# Fitting a helical minibinder to YtxJ

A glutamate on an exposed strand is the landmark of this site on YtxJ, a bacillithiol system redox-active protein from Bacteroidota. On one side lies a loop carrying histidines, and on the other a hydrophobic patch that extends onto the final helix.

Target sequence: MHWIHLTGEEQLQHIVVKSQEKPQIIFKYSSLCLSSDIVLRKLQEKCCPESADFYFLDLLTYHSLSDKVAGLFHVHHESPQVLLISDGECVYEESHLAINAAELLAQAQLVS

Starting binder, an 88-residue minibinder: VSREEVLAVRRAFFRARQAYKRGGGEEAFRRYYEALFEAFRRLLARSAPRDPGLLAELPPEEEYARLPPEEQYRRMNAALARILERLR

Predicted structure:
Amino acid sequence: MHWIHLTGEEQLQHIVVKSQEKPQIIFKYSSLCLSSDIVLRKLQEKCCPESADFYFLDLLTYHSLSDKVAGLFHVHHESPQVLLISDGECVYEESHLAINAAELLAQAQLVS
Amino acid sequence: VSREEVLAVRRAFFRARQAYKRGGGEEAFRRYYEALFEAFRRLLARSAPRDPGLLAELPPEEEYARLPPEEQYRRMNAALARILERLR
Repeated sequence: MHWIHLTGEEQLQHIVVKSQEKPQIIFKYSSLCLSSDIVLRKLQEKCCPESADFYFLDLLTYHSLSDKVAGLFHVHHESPQVLLISDGECVYEESHLAINAAELLAQAQLVS
Repeated sequence: VSREEVLAVRRAFFRARQAYKRGGGEEAFRRYYEALFEAFRRLLARSAPRDPGLLAELPPEEEYARLPPEEQYRRMNAALARILERLR
């Protein structure tokens, strides 16, 4: 499992463009939330880079970038949270311990 | 029914979920989800003679109506995923 670290606003335009040919997944992580580590482990066990590009957003370090993500994709912010981006839009999100790696992958395959 | 029509329904459910999470009233929001469910059921029923499996992917209406909004979202997402796969 290889994470692309989401650290700059310029990457958001790249995500929007790339989402027209490959699903883009943004995982919002906070070390202050115990559920983030549980979710991270589940995603690393199931997800592979062939199905989507996986971005890791550290909410403690990149708080303002997280606000821009929520605004750009019209998503109510949660932590932890996964967003699935396709054709420039967020088409699926889930939060907290409800995040399910198998469901996320199924949703990503449908937008391909 | 087309993939494009089903994807439009998926976007509608996504947006309704975001409005609910931003503090929309549960009663009004439940009516909206139920209206979307009925509209989608009618859309799939138009294809049912040729492909009855599409309509079978939806949860039973009475069961769906009793679910909390978060469960309605999750159940519909699962059904949409299966329907979109059949329409590949």

All structures and binding effects described here were computed, and none was measured in a laboratory.

The binder began with helix 1 lying across the strand. Its R17, Q18 and K21 surrounded that glutamate, the target's E93, while its F14 rested against target residues V75 and C90 through E93. Helix 5 supplied a second edge, with the binder's R74 paired to the target's E94 and its A81 and L84 against the target's L110. Each round mutated the best design so far, the incumbent, and was judged against it.

## Round 1

Within the binder, R3A, R10H, Q18R and E85D decreased predicted affinity, and the starting design stayed.

The variant had no reliable placement, leaving only the old contacts to reason from. The binder's R3 had hydrogen-bonded to the target's L110 backbone, R10 to its Q107, and Q18 to its H76 backbone and E93; E85 only grazed L110. Alanine cannot make such a bond, histidine has less reach than arginine, and arginine may have been too long for the niche Q18 occupied.

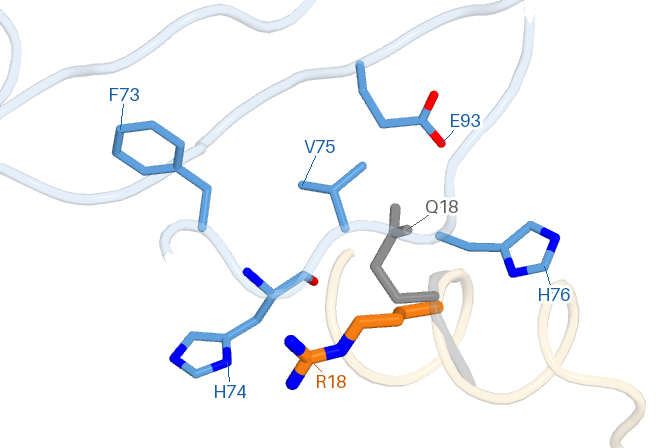
Q18R, laid onto the earlier pose near target V75, H76 and E93, with the old side chain gray, the new one orange and target residues blue. Dashes in these pictures mark polar contacts in a single prediction; the discussion ignores those that don't recur across predictions.

## Round 2

Incorporating R10Y, R22E and A81S boosted predicted affinity, and all three mutations passed into the new incumbent.

The binder's Y10 kept the arginine's contact with target V91 and its hydrogen bond to Q107, and added packing against Q107 and V111. A ring tipped with a hydroxyl seems well suited to a greasy patch bordered by an amide. The binder's E22 hydrogen-bonded to target H76, which the arginine had merely leaned on, and S81 exchanged alanine's contact with target L110 for a bond to Q107.

Elsewhere, the binder's R3 reached the target's S112 backbone, L7 met its V111, and R11 formed a salt bridge with its D87. An unfavorable approach between binder E70 and target E94 disappeared, as did hydrogen bonds from binder K21 to target S95 and from binder Y73 to the target's E93 backbone. No single mutation could claim the gain.

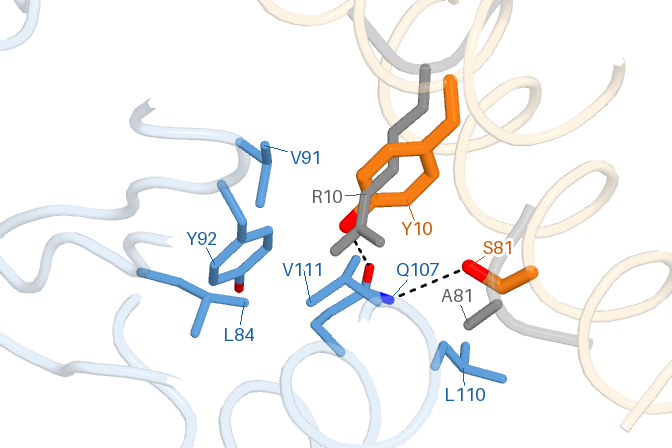
R10Y and A81S beside target V91, Q107, L110 and V111.

## Round 3

If I had to sum up the prediction for E22A, R31A and S81T, it would be "much worse." I could not trust the modelled complex, and the incumbent stayed.

Alanine removed the group that had bonded to the target's H76. Threonine kept a hydroxyl for the target's Q107, but its branched side chain is less comfortable in a helix and may have pointed that hydroxyl differently. The binder's R31, on helix 2, had made no lasting contact.

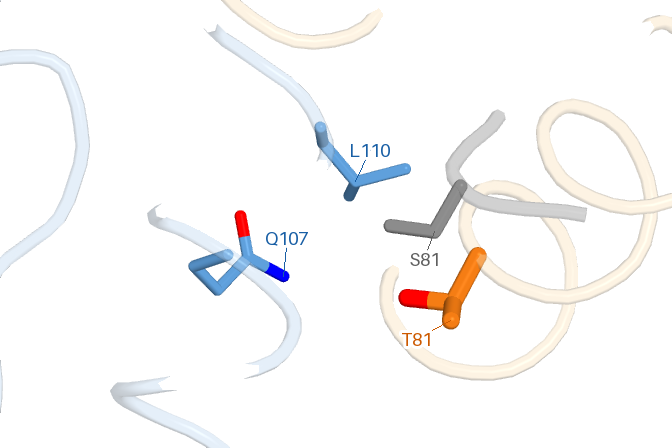
S81T near target Q107 and L110.

## Round 4

With R3S, R17K and Q18N, the binder was predicted to bind far less avidly, and the mutations were dropped.

No convincing arrangement emerged. All three kept a polar group but shortened its reach. The binder's R17 had held the target's E93 backbone and formed salt bridges with E93 and E94, Q18 had spanned the gap between that strand and the H76 loop, and R3 had reached the target's tail. Length probably mattered here as well as polarity.

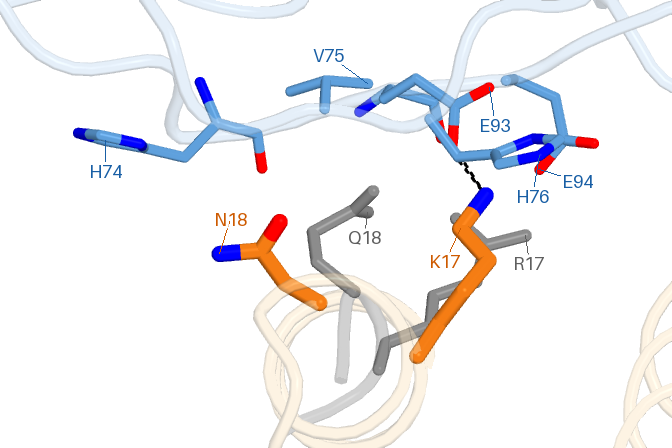
Q18N and R17K near target V75, H76, E93 and E94.

## Round 5

After L7D, Y10R and R11Y, computed binding moved sharply downward from the incumbent, which stayed.

The variant's position was unresolved. Aspartate put a charge where the binder's L7 had touched target V111, Y10R removed the ring from the same hydrophobic patch, and R11Y gave up the charge paired with target D87. Arginine at position 10 had docked in the starting design, so it seems unlikely to have been the whole problem.

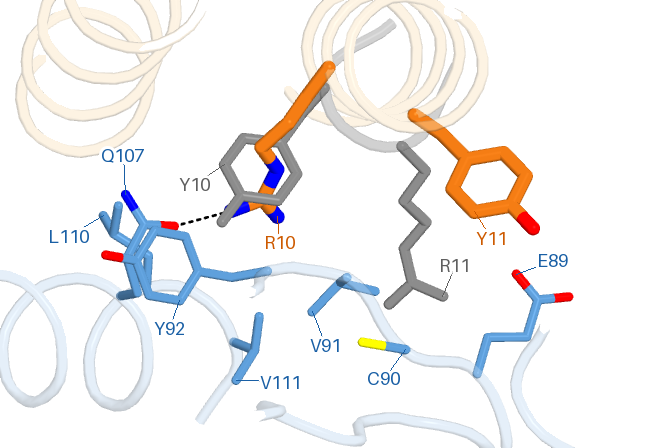
Y10R and R11Y near target E89, V91, Q107 and V111.

## Round 6

Bearing F13L, F40Y and A56E, the binder was predicted to bind more strongly, and this became the incumbent.

These positions, on binder helices 1, 2 and 3, made no persistent contact with the target before or after, so the contacts did not explain the gain. The mutations may have adjusted how the helices supported the binding face.

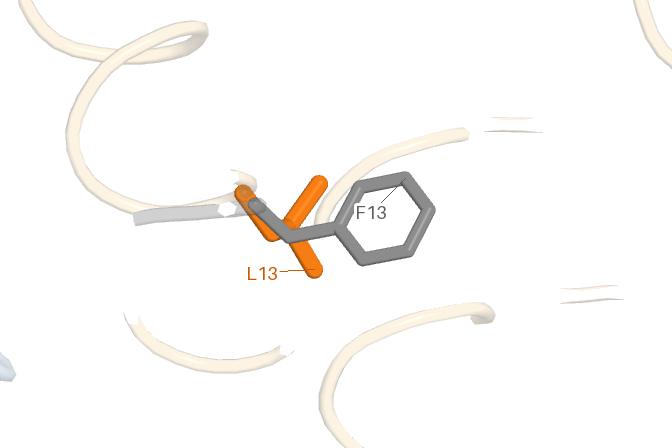
F13L, with no target residue close enough to be drawn.

## Round 7

The R11L, F14Y, K21G and E22H mutations greatly decreased predicted affinity and were discarded.

The model found no dependable docking. The binder lost the charges that had paired R11 with target D87 and K21 with target E78 and E93, along with the carboxylate facing target H76. Glycine also tends to loosen a helix, and the hydroxyl added to F14 may have been awkward in its close-fitting seat on the strand. Any of these could have contributed.

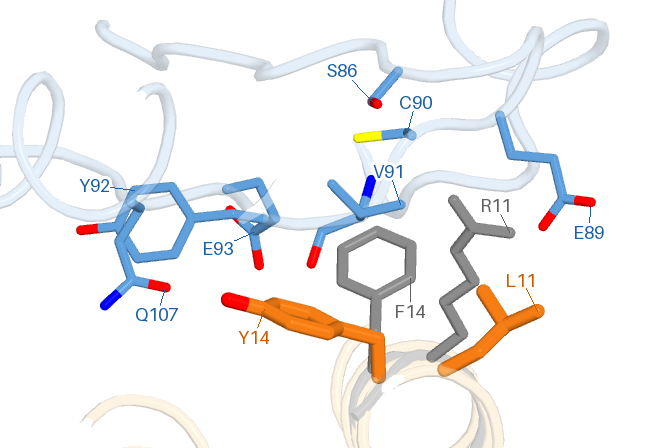
F14Y and R11L, laid onto the earlier pose near target E89, C90, V91, Y92 and E93.

## Round 8

Incorporating R11H, K21N and S81L sharply reduced predicted affinity, leaving the incumbent in place.

With the binding geometry uncertain, my reading rested on chemistry. Mostly neutral histidine and uncharged asparagine are poor substitutes for long cations facing the target's D87, E78 and E93. Leucine, meanwhile, could not replace the serine's hydrogen bond to target Q107.

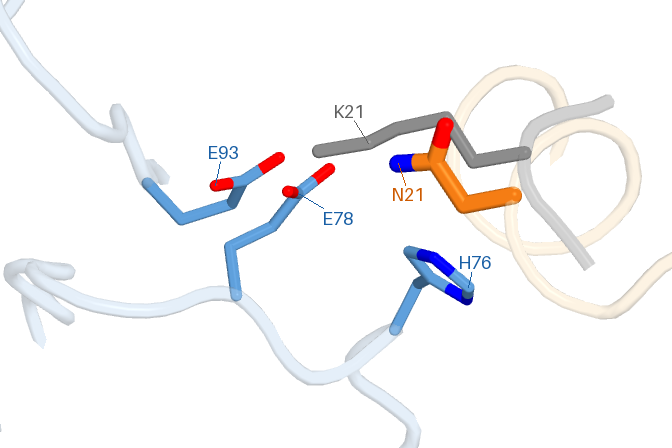
K21N, laid onto the earlier pose near target H76, E78 and E93.

## Round 9

For L7R, Y10R, F29Y and S81F, the computed verdict in a word was "worse," and none was kept.

This variant did dock. The binder's R10 still bonded to target Q107 but lacked the tyrosine's packing against V91 and V111. F81 traded the serine's hydrogen bond for contact with target A106, Q107 and L110, so a large residue could fit there. R7 only brushed the target's L110 and V111, and Y29 stayed out of the interface. The binder's R11 also lost its hold on target D87 and V91, and R3 its bond to the S112 backbone. The new packing apparently did not repay those losses.

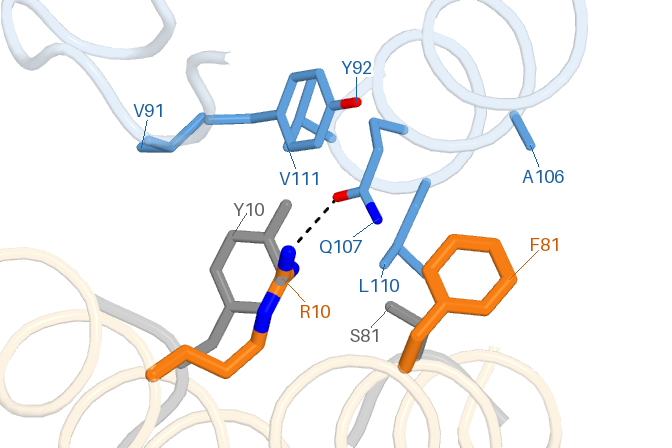
Y10R and S81F beside target V91, A106, Q107, L110 and V111.

## Round 10

With R17N, S81W and E85I, the binder was expected to bind much less avidly, and the incumbent stood.

No credible complex was obtained. Asparagine had neither the charge nor the length with which R17 had engaged target E93 and E94. Tryptophan replaced the small hydroxyl facing target Q107 with a bulky ring. Isoleucine looked chemically reasonable against target L110, where the binder's E85 had rested, but its own effect could not be separated.

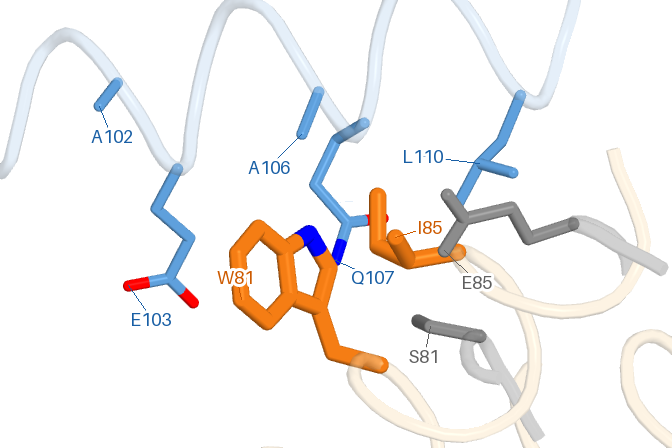
S81W and E85I near target A106, Q107 and L110.

## Round 11

Per the model, E22R, F37R, E71Q and S81A moved binding steeply downward, and they were set aside.

Two were reversions, and the old contacts returned: the binder's R22 lay against target H76 without a hydrogen bond, and A81 touched L110 instead of bonding to Q107. Its K21 also stopped packing against target E78. Binder positions 37 and 71 made no steady contact, though replacing a phenylalanine on helix 2 with a charge may have disturbed the fold.

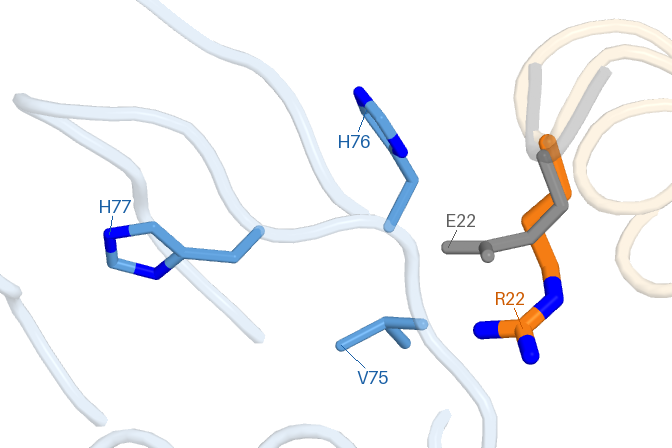
E22R beside target V75, H76 and H77.

## Round 12

Bearing R3A, Y10F and E22L, the binder was predicted to bind far less strongly, so the incumbent remained.

Its placement could not be established. Each mutation removed a hydrogen-bonding group, facing respectively the target's tail backbone, Q107 and H76. Phenylalanine preserved the ring at position 10, but with two other bonding groups gone, this was no clean test of the hydroxyl.

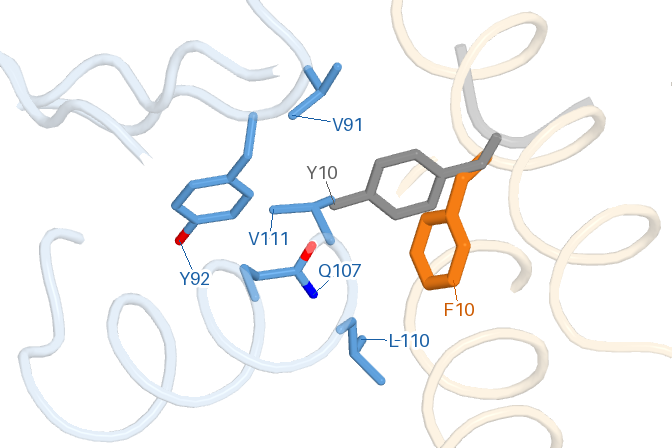
Y10F near target V91, Q107 and V111.

## Round 13

Together, R3K, L7F and N77A greatly decreased predicted affinity and were not carried forward.

Again the docking was unreliable. The binder's L7 and N77 had only skimmed target V111 and Q107, so their old contacts explained little. Lysine kept R3's charge but lacked the broad guanidinium that had bonded to the backbone of target L110 and S112. The phenylalanine may also have crowded that end of the site.

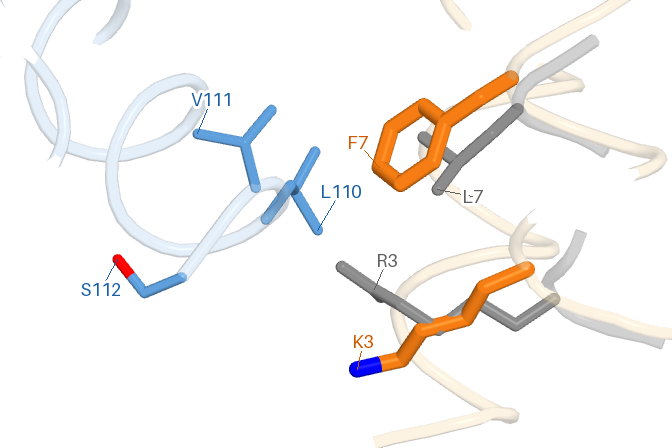
R3K and L7F near target L110, V111 and S112.

## Round 14

Incorporating Y32L, A39L, M76L and E85R gave a large boost in predicted affinity, and all four entered the incumbent.

Only binder position 85 touched the target, with arginine resting on L110 as glutamate had. The binder's Q18 gained packing against target E93, while R3 lost its bond to the S112 backbone and K21 its packing against E78. Such small changes did not account for the gain. The leucines, on helices 2 and 5, may have firmed up the bundle, and the charge reversal may have suited an acidic target, but neither idea was tested alone.

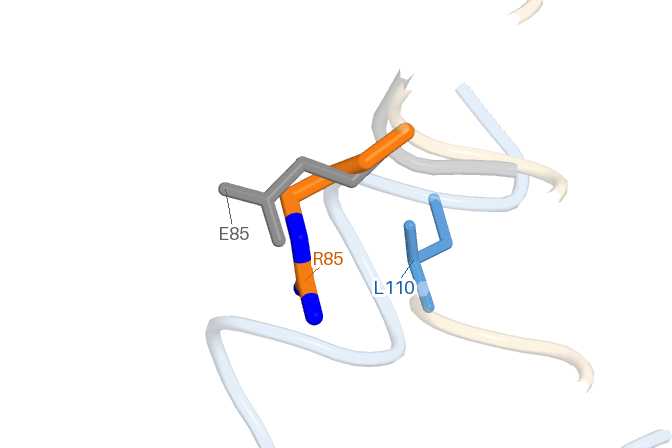
E85R beside target L110.

## Round 15

I would sum up R11Q, F14L and R88E as much worse in the prediction, and the incumbent was retained.

The binder shifted on the target. Its Q11 made no lasting contact where arginine had held target D87 and V91. Its L14 left the phenylalanine's broad seat and touched target A98, while E88, in a binder loop, met target L34 where arginine had grazed Q109. The binder's R3 and Y10 lost their bonds to target L110 and Q107, and Q18 its packing on E93. I suspect that the ring and the salt bridge had helped hold helix 1 in register.

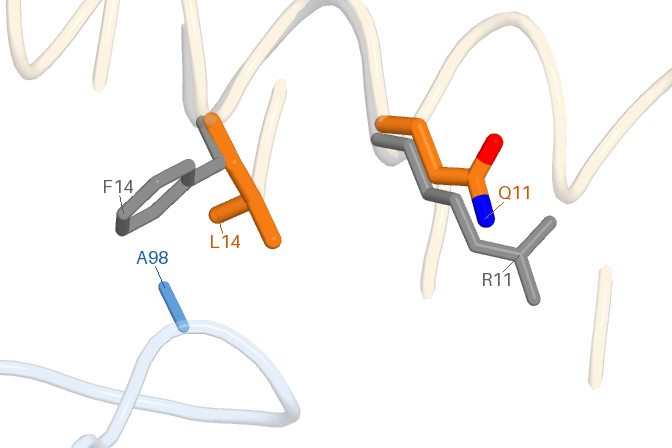
F14L and R11Q, with the old binder laid onto the new pose and target A98 drawn.

## Round 16

With R11H, R17K and E22S, the binder was predicted to bind less avidly, and the mutations were left out.

Much of the interface survived. The binder's H11 stayed against target V91 but swapped the D87 salt bridge for a hydrogen bond to E89. K17 preserved the arginine's interactions with target E93 and E94 and added packing on E93, suggesting that lysine alone did not explain round 4. S22 still bonded to target H76 but no longer packed against it, while the binder's K21 regained packing on E78. The lost salt bridge and the smaller side chain at position 22 were plausible costs.

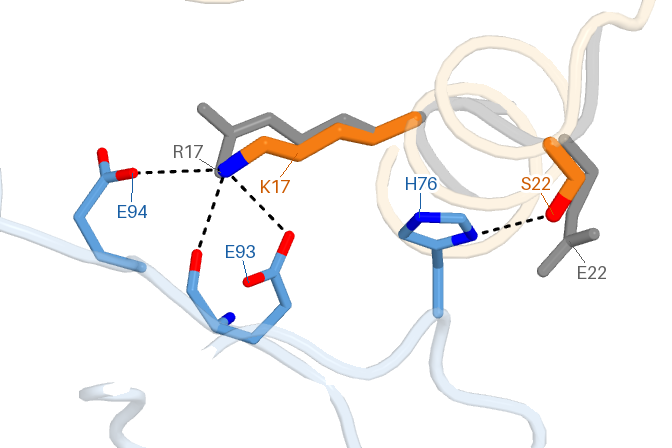
R17K and E22S beside target H76, E93 and E94.

## What the target wants

The best design came from round 14, combining its mutations with those of rounds 2 and 6. It was predicted to bind far better than the start, with a confidently modelled interface.

Final sequence: VSREEVLAVYRALFRARQAYKEGGGEEAFRRLYEALFELYRRLLARSAPRDPGLLEELPPEEEYARLPPEEQYRRLNAALSRILRRLR

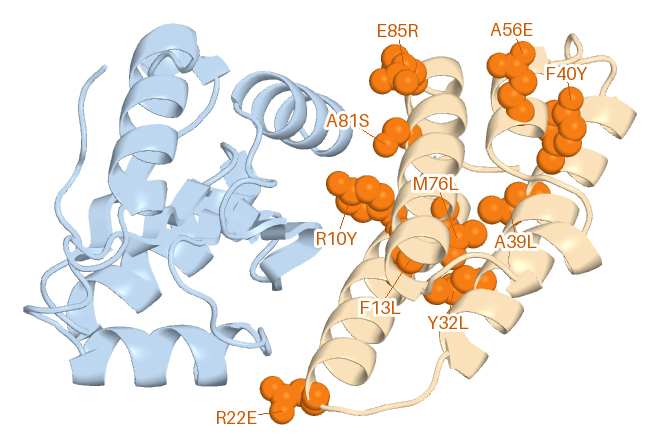
The whole final complex, with the target pale blue, the binder pale orange and side chains that differ from the start as orange spheres.

The predictions favored a binder whose helix 1 set aromatic residues among long polar ones. Its F14 covered the target's V75 and C90 through E93, and its Y10 covered V91 and V111 while bonding to Q107. Long cations at binder positions 11, 17 and 21 met the target's acids D87, E93, E94 and E78, helped by R74 on helix 5. The binder's Q18 bridged target E93 and the H76 backbone, E22 both bonded to and packed against H76, and R3 held the L110 backbone.

On helix 5, the favored design offered the small polar N77 and S81 to target Q107, with L84 and R85 against target L110. Mutations away from the interface also featured in two of the gains, so the supporting bundle deserves attention.

The predictions disfavored combinations that neutralized or shortened the helix 1 cations, stripped hydrogen-bonding groups from binder positions 3, 22 or 81, or replaced Y10 or F14. Because the mutations always came in groups, these preferences are inferences about individual positions.